The target is a DUF1579 domain-containing protein from Microbacterium. Its binding site lies mostly on strands, with aromatic side chains flanked by charged residues and loops.

Target sequence: MHRSLLADGPALEIASELAGFGRFVGEWTVRNALYSEDAGAWSESDLVWTFDWILGGSGVQDVLVDATGSAVGTTVRTWDSRVGWRVVWFCPRAAEHVVLTAEEVEDRVELMGVQADGRRVRWVFSGIAPDTFAWDGWCSNDDGGTWWHEQHMDAQRTTG

Starting nanobody (VHH): EVQLVESGGGLVQAGGSLRLSCAASGFTFSNYQMDWYRQAPGKQRVVVASISAYGATLYSNSVKGRFTISRDNAKNTVYLQMNSLKPEDTAVYYCAANLFNPRGMGIAYWGQGTQVTVSS

In silico complex, binder last:
């Protein structure tokens, strides 16, 4: 039985295009490292990251959940024949959303966007394998002149 | 008494490869993000590749797929492998230690640079 929000797989006519994020469908345990300005240091935490098909298979959505079971945020990813991937991250705790574009560069998926405060971000999926990947967040305060690494995630697909 | 010393530059034909090295001393190398910049004649210095203390990498659009940044913390050295070189890659290449500060305090240390010239 399918919920009205979820789909079984990619829309067939664009299935090859959808594989760019469709390969992440499933559940992942994540070791997260985030730079904390308050502490002047990196802090680590554990997350669960779940991706699934939406919109009759024309998109992929994910949810990040923290160790208390609370949702941190969600990303909606849809494919548009004119521009490719359209991606939006929502994080209610920070009252934030980020609109991004994405491209595959060799064996990486790279996303580019601008936060509400004008900071540029680059978000990168790398080391992509059937059961592991890394994700990294970079930001720029000078419109792409200098980039700072602010977040790292190591993901392992959940078995069983 | 921080030092960043680049090496490995030179003349190469288009389509060729070079490997740049940057030897670092005088600071705790393994804790720093390291960047490679380049400055072409008459142009401003621009970042081409970055590698974080976590080993995460980032590349400019002009070098993606052709250049690879790496680091060896045991040797306090950062590398730039440059493949499929084009005349447009001709520049002085600088390594830099990026001050890890989300507020954008900028580059803490610069090397003296190494010339790369790519002939057509």
């Amino acid at each position: 039985m399918h919920r009205s929000l979820l789909a079984d797989g990619p829309a067939l006519e664009i299935a090859s295009e959808l594989a760019g994020f469709g390969r992440f469908v499933g559940e992942w345990t994540v070791r997260n490292a985030l730079y904390s300005e308050d502490a002047g240091a990196w802090s680590e935490s554990d997350l669960v990251w779940t991706f699934d098909w939406i919109l009759g298979g024309s998109g992929v959505q994910d949810v990040l959940v923290d160790a208390t079971g609370s949702a941190v945020g969600t990303t909606v990813r849809t494919w548009d024949s004119r521009v490719g991937w359209r991606v939006v991250w929502f994080c209610p705790r920070a009252a934030e959303h980020v609109v991004l574009t994405a491209e595959e560069v060799e064996d990486r998926v790279e996303l580019m966007g601008v936060q509400a405060d004008g900071r540029r971000v680059r978000w990168v999926f790398s080391g992509i394998a059937p059961d592991t990947f890394a994700w990294d967040g970079w930001c720029s305060n000078d419109d792409g002149g200098t980039w700072w690494h602010e977040q790292h995630m190591d993901a392992q697909r959940t078995t069983g | 008494e921080v030092q960043l010393v680049e090496s490995g530059g030179g003349l190469v034909q288009a389509g060729g490869s070079l490997r740049l090295s940057c030897a670092a001393s005088g600071f705790t190398f393994s804790n720093y993000q390291m960047d490679w910049y380049r400055q072409a004649p008459g142009k401003q210095r621009v970042v081409v590749a970055s590698i974080s203390a976590y080993g995460a990498t980032l590349y400019s659009n002009s070098v993606k797929g052709r250049f690879t940044i790496s680091r060896d913390n045991a040797k306090n050295t950062v590398y730039l492998q440059m493949n499929s070189l084009k005349p447009e890659d001709t520049a002085v290449y600088y390594c830099a230690a990026n001050l890890f500060n989300p507020r954008g305090m900028g580059i803490a240390y610069w090397g003296q640079g190494t010339q790369v010239t790519v002939s057509s």

All structures and binding effects here are inferred by computation, not observed. Numbering is sequential along each chain and follows no antibody scheme.

At the start, the binder's CDR2 covers target Trp138 and His149 and reaches Arg108 and Arg122, while CDR3 lies against target Tyr35 and Trp148.

## Step 1: positions 52 and 58

When p.Ser52Asp/p.Leu58Ile is applied to the starting design, contact with the target should weaken. Binder Ser52 hydrogen-bonds to target His149, and binder Leu58 rests against target Arg122, Trp138 and Trp147. The variant cannot be placed reliably, so either the added charge or the shifted branching may be responsible.

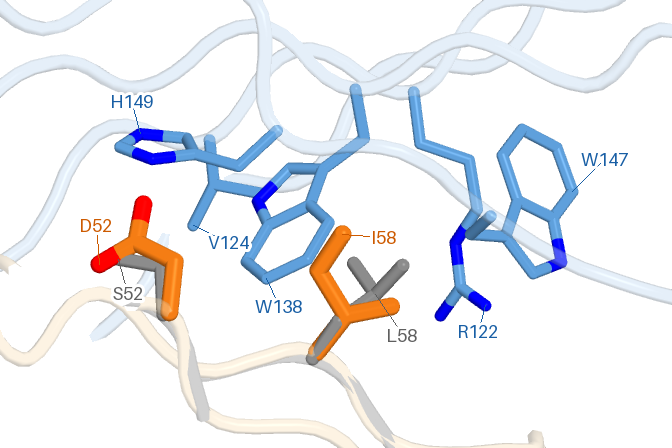
The p.Ser52Asp/p.Leu58Ile variant is overlaid on the earlier pose, with old side chains gray, new ones orange, and target residues including Trp138 and His149 blue. In every panel, a dashed line is a polar contact in that particular model; the discussion ignores those that don't recur across predictions.

## Step 2: positions 98 and 101

Under p.Asn98Ile/p.Asn101Trp, predicted affinity goes down. Both binder asparagines only graze target Trp148, with Asn98 also brushing target Trp147. No dependable binding mode emerges for their hydrophobic replacements, and such light contacts do not explain the loss.

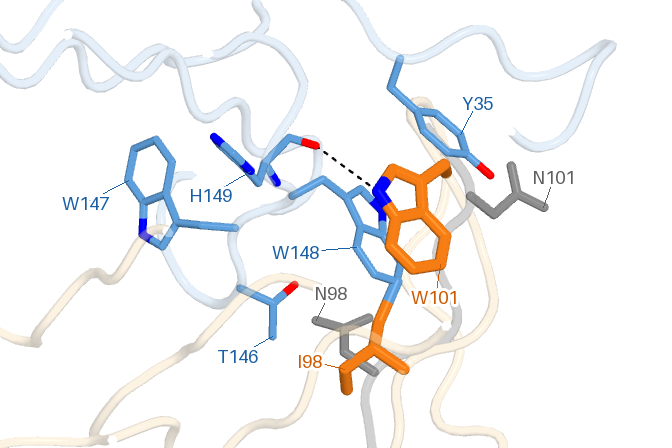
The p.Asn98Ile/p.Asn101Trp swaps appear with target Trp147 and Trp148.

## Step 3: positions 100 and 102

In the model, p.Phe100Trp/p.Pro102Asn seems to diminish affinity. Binder Phe100 lies against target Tyr35 and Trp148, and binder Pro102 against target Tyr35 and Glu37. The new contacts are uncertain, but a larger ring may crowd the site, or losing proline may loosen CDR3.

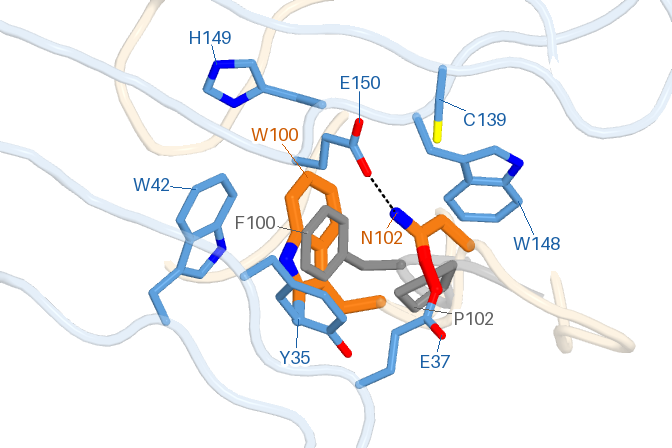
The p.Phe100Trp/p.Pro102Asn swaps appear with target Tyr35, Glu37 and Trp148.

## Step 4: positions 58 and 99

The modelled interaction between the target and the p.Leu58Asp/p.Leu99Phe variant suffers greatly. Binder Leu99 only skims target Trp148, whereas binder Leu58 covers target Trp138 and Trp147. Burying a carboxylate against those rings is plausibly costly, though the geometry is unresolved and neither swap is isolated.

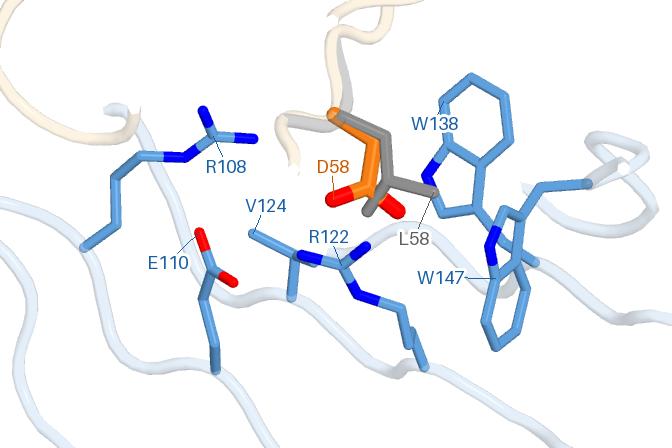
The p.Leu58Asp swap is overlaid on the earlier pose beside target Arg122, Trp138 and Trp147.

## Step 5: positions 50 and 99

The p.Ser50Phe/p.Leu99Val mutation is predicted to compromise affinity. Binder Ser50 sits against target Trp138, where a phenyl ring may not fit, while valine could alter the shape of CDR3. No trustworthy placement is available to distinguish these possibilities.

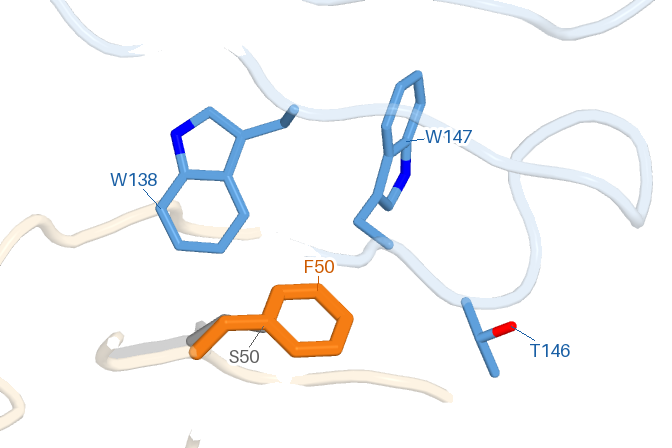
The p.Ser50Phe swap appears with target Trp138, Thr146 and Trp147.

## Step 6: positions 98 and 106

When p.Asn98Lys/p.Gly106Leu is applied, binding is expected to weaken. Binder Asn98 makes only glancing contact and Gly106 has no lasting partner. The variant's position is uncertain, and the contacts offer no explanation. The starting sequence remains the best design so far.

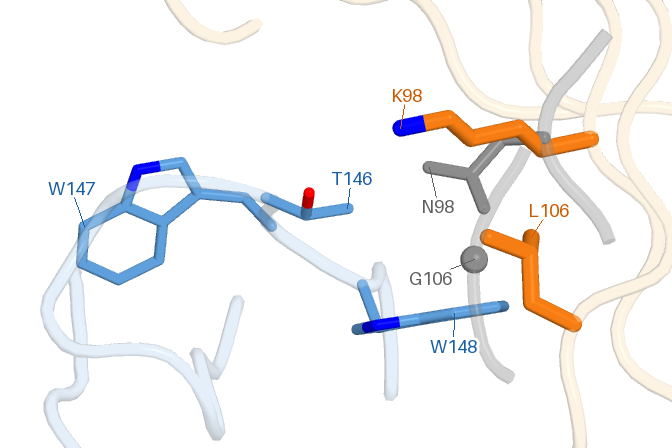
The p.Asn98Lys/p.Gly106Leu variant is overlaid on the earlier pose beside target Thr146, Trp147 and Trp148.

## Step 7: positions 33 and 54

Under p.Gln33Met/p.Tyr54Phe, computed affinity drops sharply. Binder Gln33, in CDR1, hydrogen-bonds to the backbone of target Trp147 and His149, and binder Tyr54 nestles among target Ala33, Trp42, His149 and His152. Methionine lacks the amide for those bonds, while phenylalanine keeps the ring without its hydroxyl. Either loss could matter, and no reliable complex emerges.

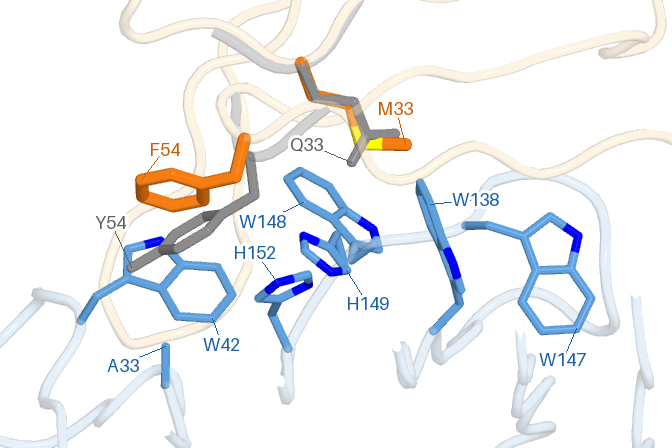
The p.Gln33Met/p.Tyr54Phe variant is overlaid on the earlier pose beside target Trp42, Trp147 and His149.

## Step 8: position 53

The p.Ala53Ile swap seems to enhance predicted affinity greatly. Binder Ala53, in CDR2, has no consistent contact, but isoleucine reaches target Trp42, probably benefiting from hydrophobic packing on the indole. Binder Tyr37 also gains a hydrogen bond to target Thr146. This becomes the best design so far, and Ile53 carries forward.

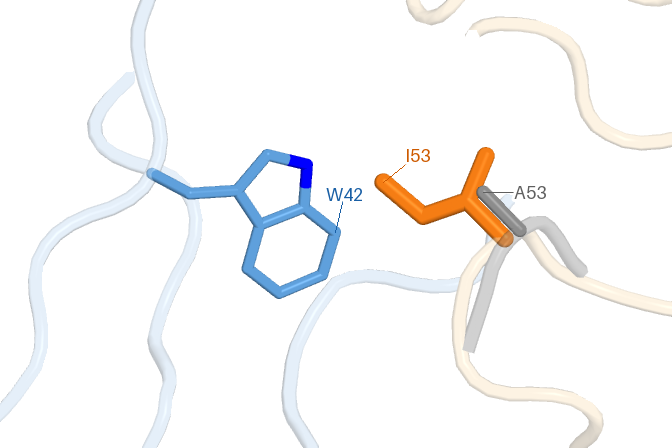
The p.Ala53Ile swap appears with target Trp42.

## Step 9: position 56

The predicted interaction between the target and the p.Ala56Leu variant suffers badly. Binder Ala56 fits against target Asp136 and His149. Leucine yields no convincing arrangement, which suggests room for a methyl group but little more.

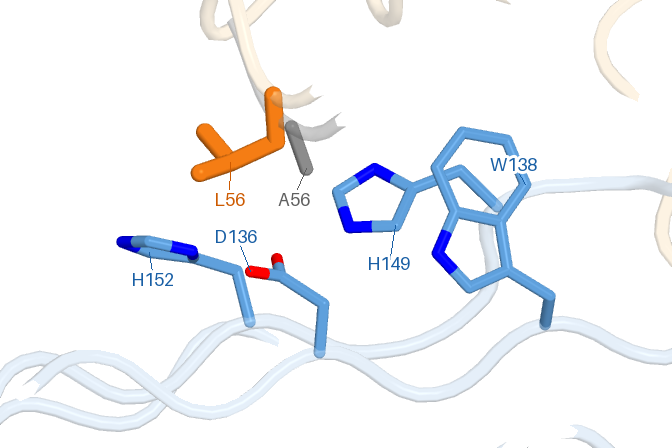
The p.Ala56Leu swap appears with target Asp136, Trp138 and His149.

## Step 10: position 58

The p.Leu58Thr mutation severely compromises modelled affinity. Its contacts cannot be assigned, but the shorter, more polar threonine probably fails to cover target Arg122, Trp138 and Trp147 as leucine does. This single swap shows that binder position 58 matters independently.

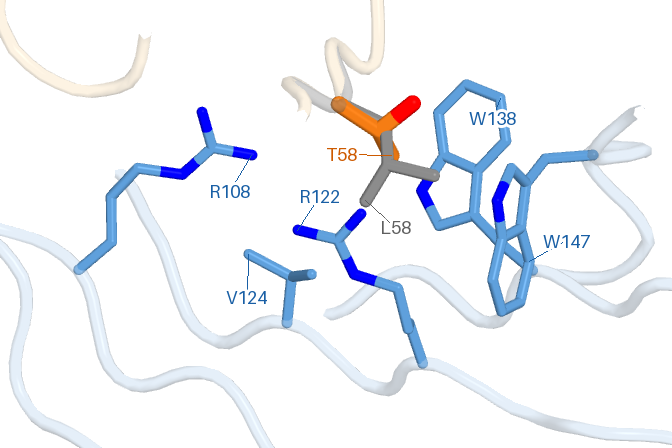
The p.Leu58Thr variant is overlaid on the earlier pose beside target Arg122, Trp138 and Trp147.

## Step 11: positions 33 and 54

When p.Gln33Met/p.Tyr54Leu is applied, binding is predicted to weaken greatly. The binder again loses the amide that bonds to the target backbone, now along with the ring beside target Trp42 and His152. The placement is unclear, and because step 7 shares Met33, the separate role of Tyr54 stays open.

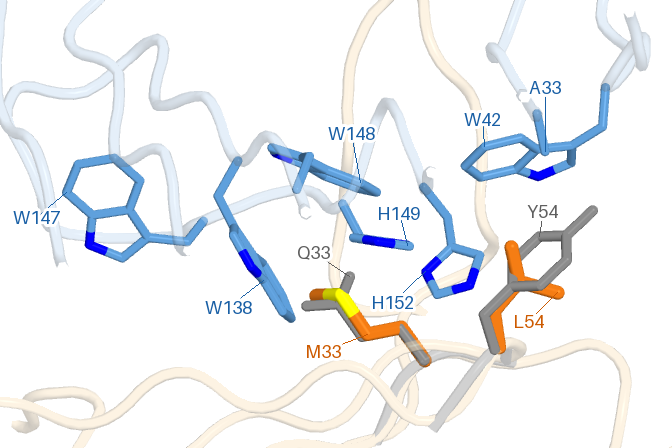
The p.Gln33Met/p.Tyr54Leu variant is overlaid on the earlier pose beside target Trp42, His149 and His152.

## Step 12: positions 100 and 104

Under p.Phe100His/p.Gly104Asp, predicted affinity goes up substantially. Binder His100 keeps phenylalanine's contact with target Tyr35 and trades target Trp148 for Trp42. Its backbone hydrogen-bonds to Tyr35, and its side chain bonds to the backbone of target His149, which a phenyl ring cannot do.

Binder Gly104 grazes target Asn141, whereas Asp104 has no stable partner. Binder Met105 now settles against target Asn141 and Trp148, while binder Pro102 loses its backbone bond to target Arg119. Together these changes suggest a reseated CDR3. Both swaps join Ile53 in the best design so far.

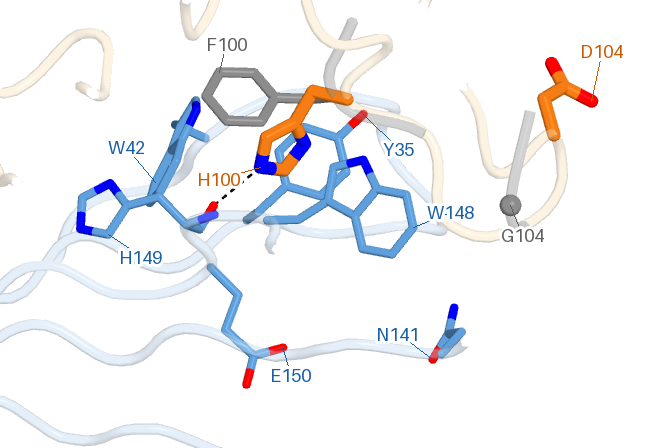
The p.Phe100His/p.Gly104Asp swaps appear with target Tyr35, Trp42, Asn141 and His149.

## Step 13: positions 50 and 58

The p.Ser50Trp/p.Leu58Val pair seems to diminish computed affinity greatly. Binder Trp50 adds contact with target Trp147 as binder Val58 gives it up. Binder Gln33 and Ala56 gain contacts with target Trp138, but binder Gln33 and Ser52 lose their hydrogen bonds to target His149, and binder Tyr54 leaves target Ala33. The binder appears to shift at the expense of its hold around His149.

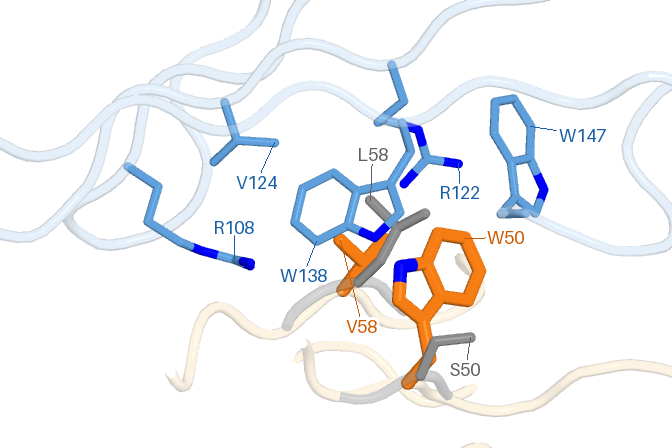
The p.Ser50Trp/p.Leu58Val swaps appear with target Arg122, Trp138 and Trp147.

## Step 14: positions 56 and 106

The modelled interaction between the target and the p.Ala56Gly/p.Gly106Met variant suffers heavily. Binder Gly56 loses target His149 and only brushes Asp136 and Trp138. Binder Met106 finds no steady partner, though binder Ser52 gains contact with Trp138. The missing methyl may leave a gap, but an effect of Met106 on CDR3 is also possible.

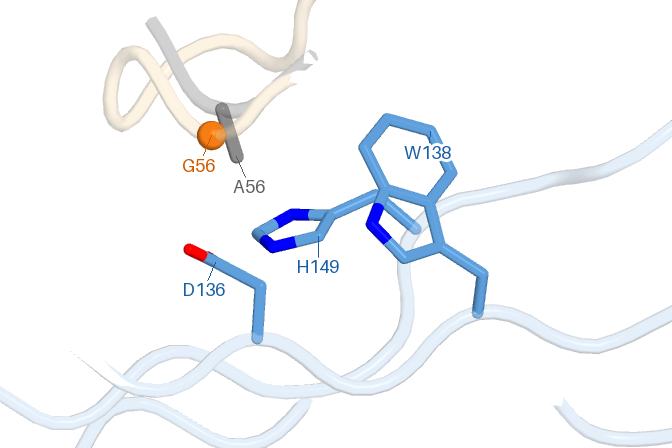
The p.Ala56Gly swap appears with target Asp136, Trp138 and His149.

## Step 15: positions 53 and 56

The p.Ile53Leu/p.Ala56Leu mutation is expected to compromise affinity severely. It alters the side chains facing target Trp42 and Asp136 and leaves the binding mode undefined. Binder Leu56 alone is already costly in step 9, so this says little about Leu53.

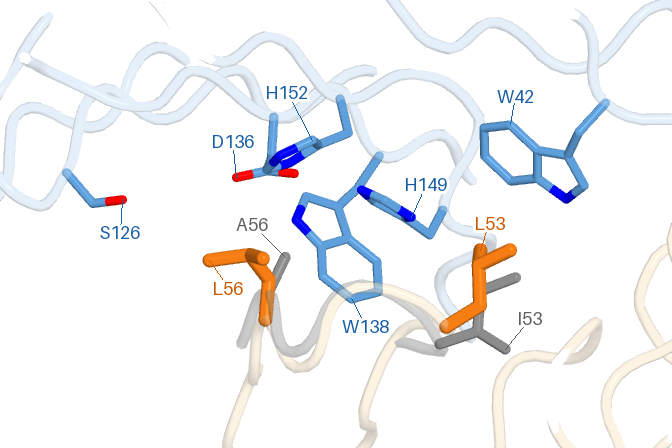
The p.Ile53Leu/p.Ala56Leu swaps appear with target Trp42, Asp136 and His149.

## Step 16: positions 50 and 57

When p.Ser50Arg/p.Thr57Val is applied, modelled binding weakens sharply. Binder Thr57 hydrogen-bonds to target Arg108 through both backbone and side chain, and valine lacks the hydroxyl. Arginine meanwhile brings bulk and charge beside target Trp138. Without a credible structure, both remain possible causes.

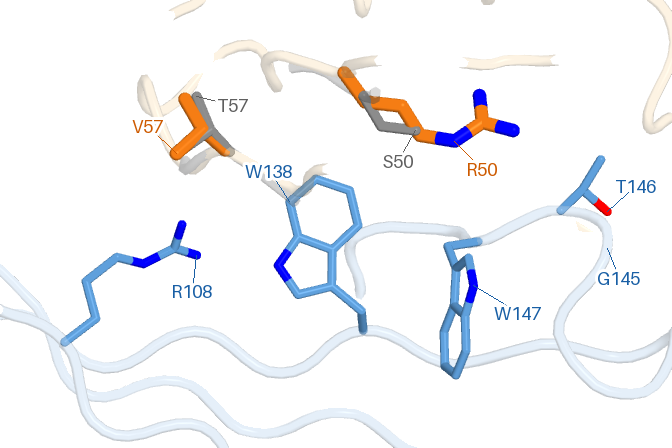
The p.Ser50Arg/p.Thr57Val swaps appear with target Arg108, Trp138 and Trp147.

## Step 17: position 104

Under p.Asp104Gly, predicted affinity goes down. The restored glycine lightly touches target Asn141, but binder Met105 loses its contact there. Binder His100 also loses its backbone bond to target Tyr35 and its packing against target Trp42. This reversal isolates a contribution from Asp104, which probably shapes the loop and is retained.

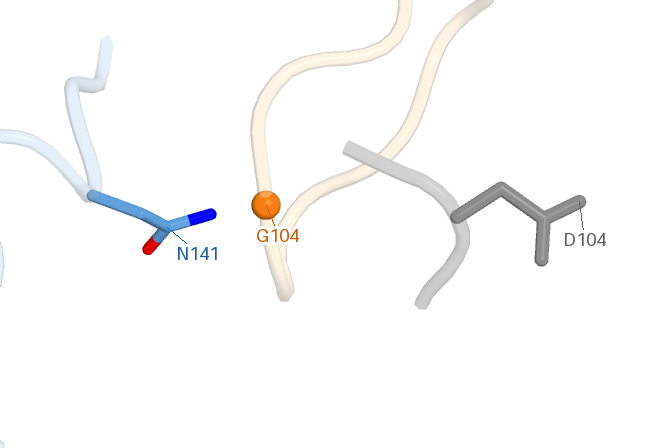
The p.Asp104Gly swap appears beside target Asn141, with the earlier binder overlaid on the new pose.

## The resulting design

The best design overall comes from step 12 and carries p.Ala53Ile/p.Phe100His/p.Gly104Asp. It is predicted to bind far better than the start, with a confidently modelled interface.

Final sequence: EVQLVESGGGLVQAGGSLRLSCAASGFTFSNYQMDWYRQAPGKQRVVVASISIYGATLYSNSVKGRFTISRDNAKNTVYLQMNSLKPEDTAVYYCAANLHNPRDMGIAYWGQGTQVTVSS

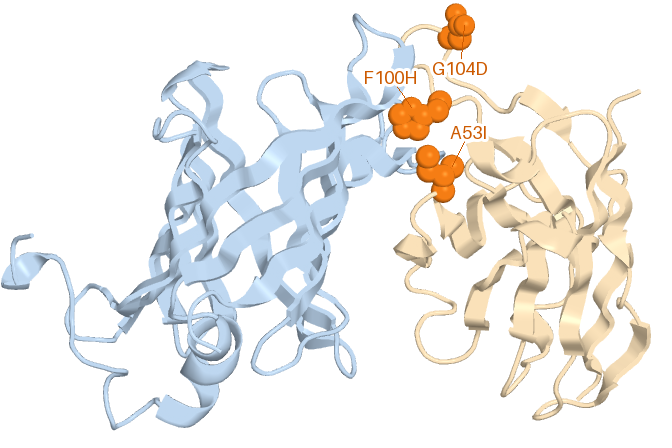
The whole final complex shows the target in pale blue and the binder in pale orange, with side chains that differ from the start as orange spheres.

## What this target wants

The predictions favor a binder that covers the target's aromatic side chains while hydrogen-bonding around Trp147 and His149. Binder Gln33, Asn98 and His100 supply polar groups to that stretch of backbone, and binder Ser52 bonds to His149. Toward the charged edge, binder Thr57 and the Tyr59 backbone engage target Arg108 and Arg122 respectively, and framework Lys64 forms a salt bridge with target Glu110.

In CDR2, they favor closely matched sizes: small serine at 50, hydrophobic isoleucine at 53 to reach target Trp42, tyrosine at 54, alanine at 56, and leucine at 58 over target Trp138 and Trp147. In CDR3, they favor a polar ring at 100, Pro102 and Met105 for packing, and Asp104 as apparent indirect support.

The clearest things to avoid are leucine's bulk at binder position 56, a short polar residue at 58 and glycine at 104. Paired swaps also argue, less conclusively, against large residues at 50, glycine at 56 and losing the amide at 33.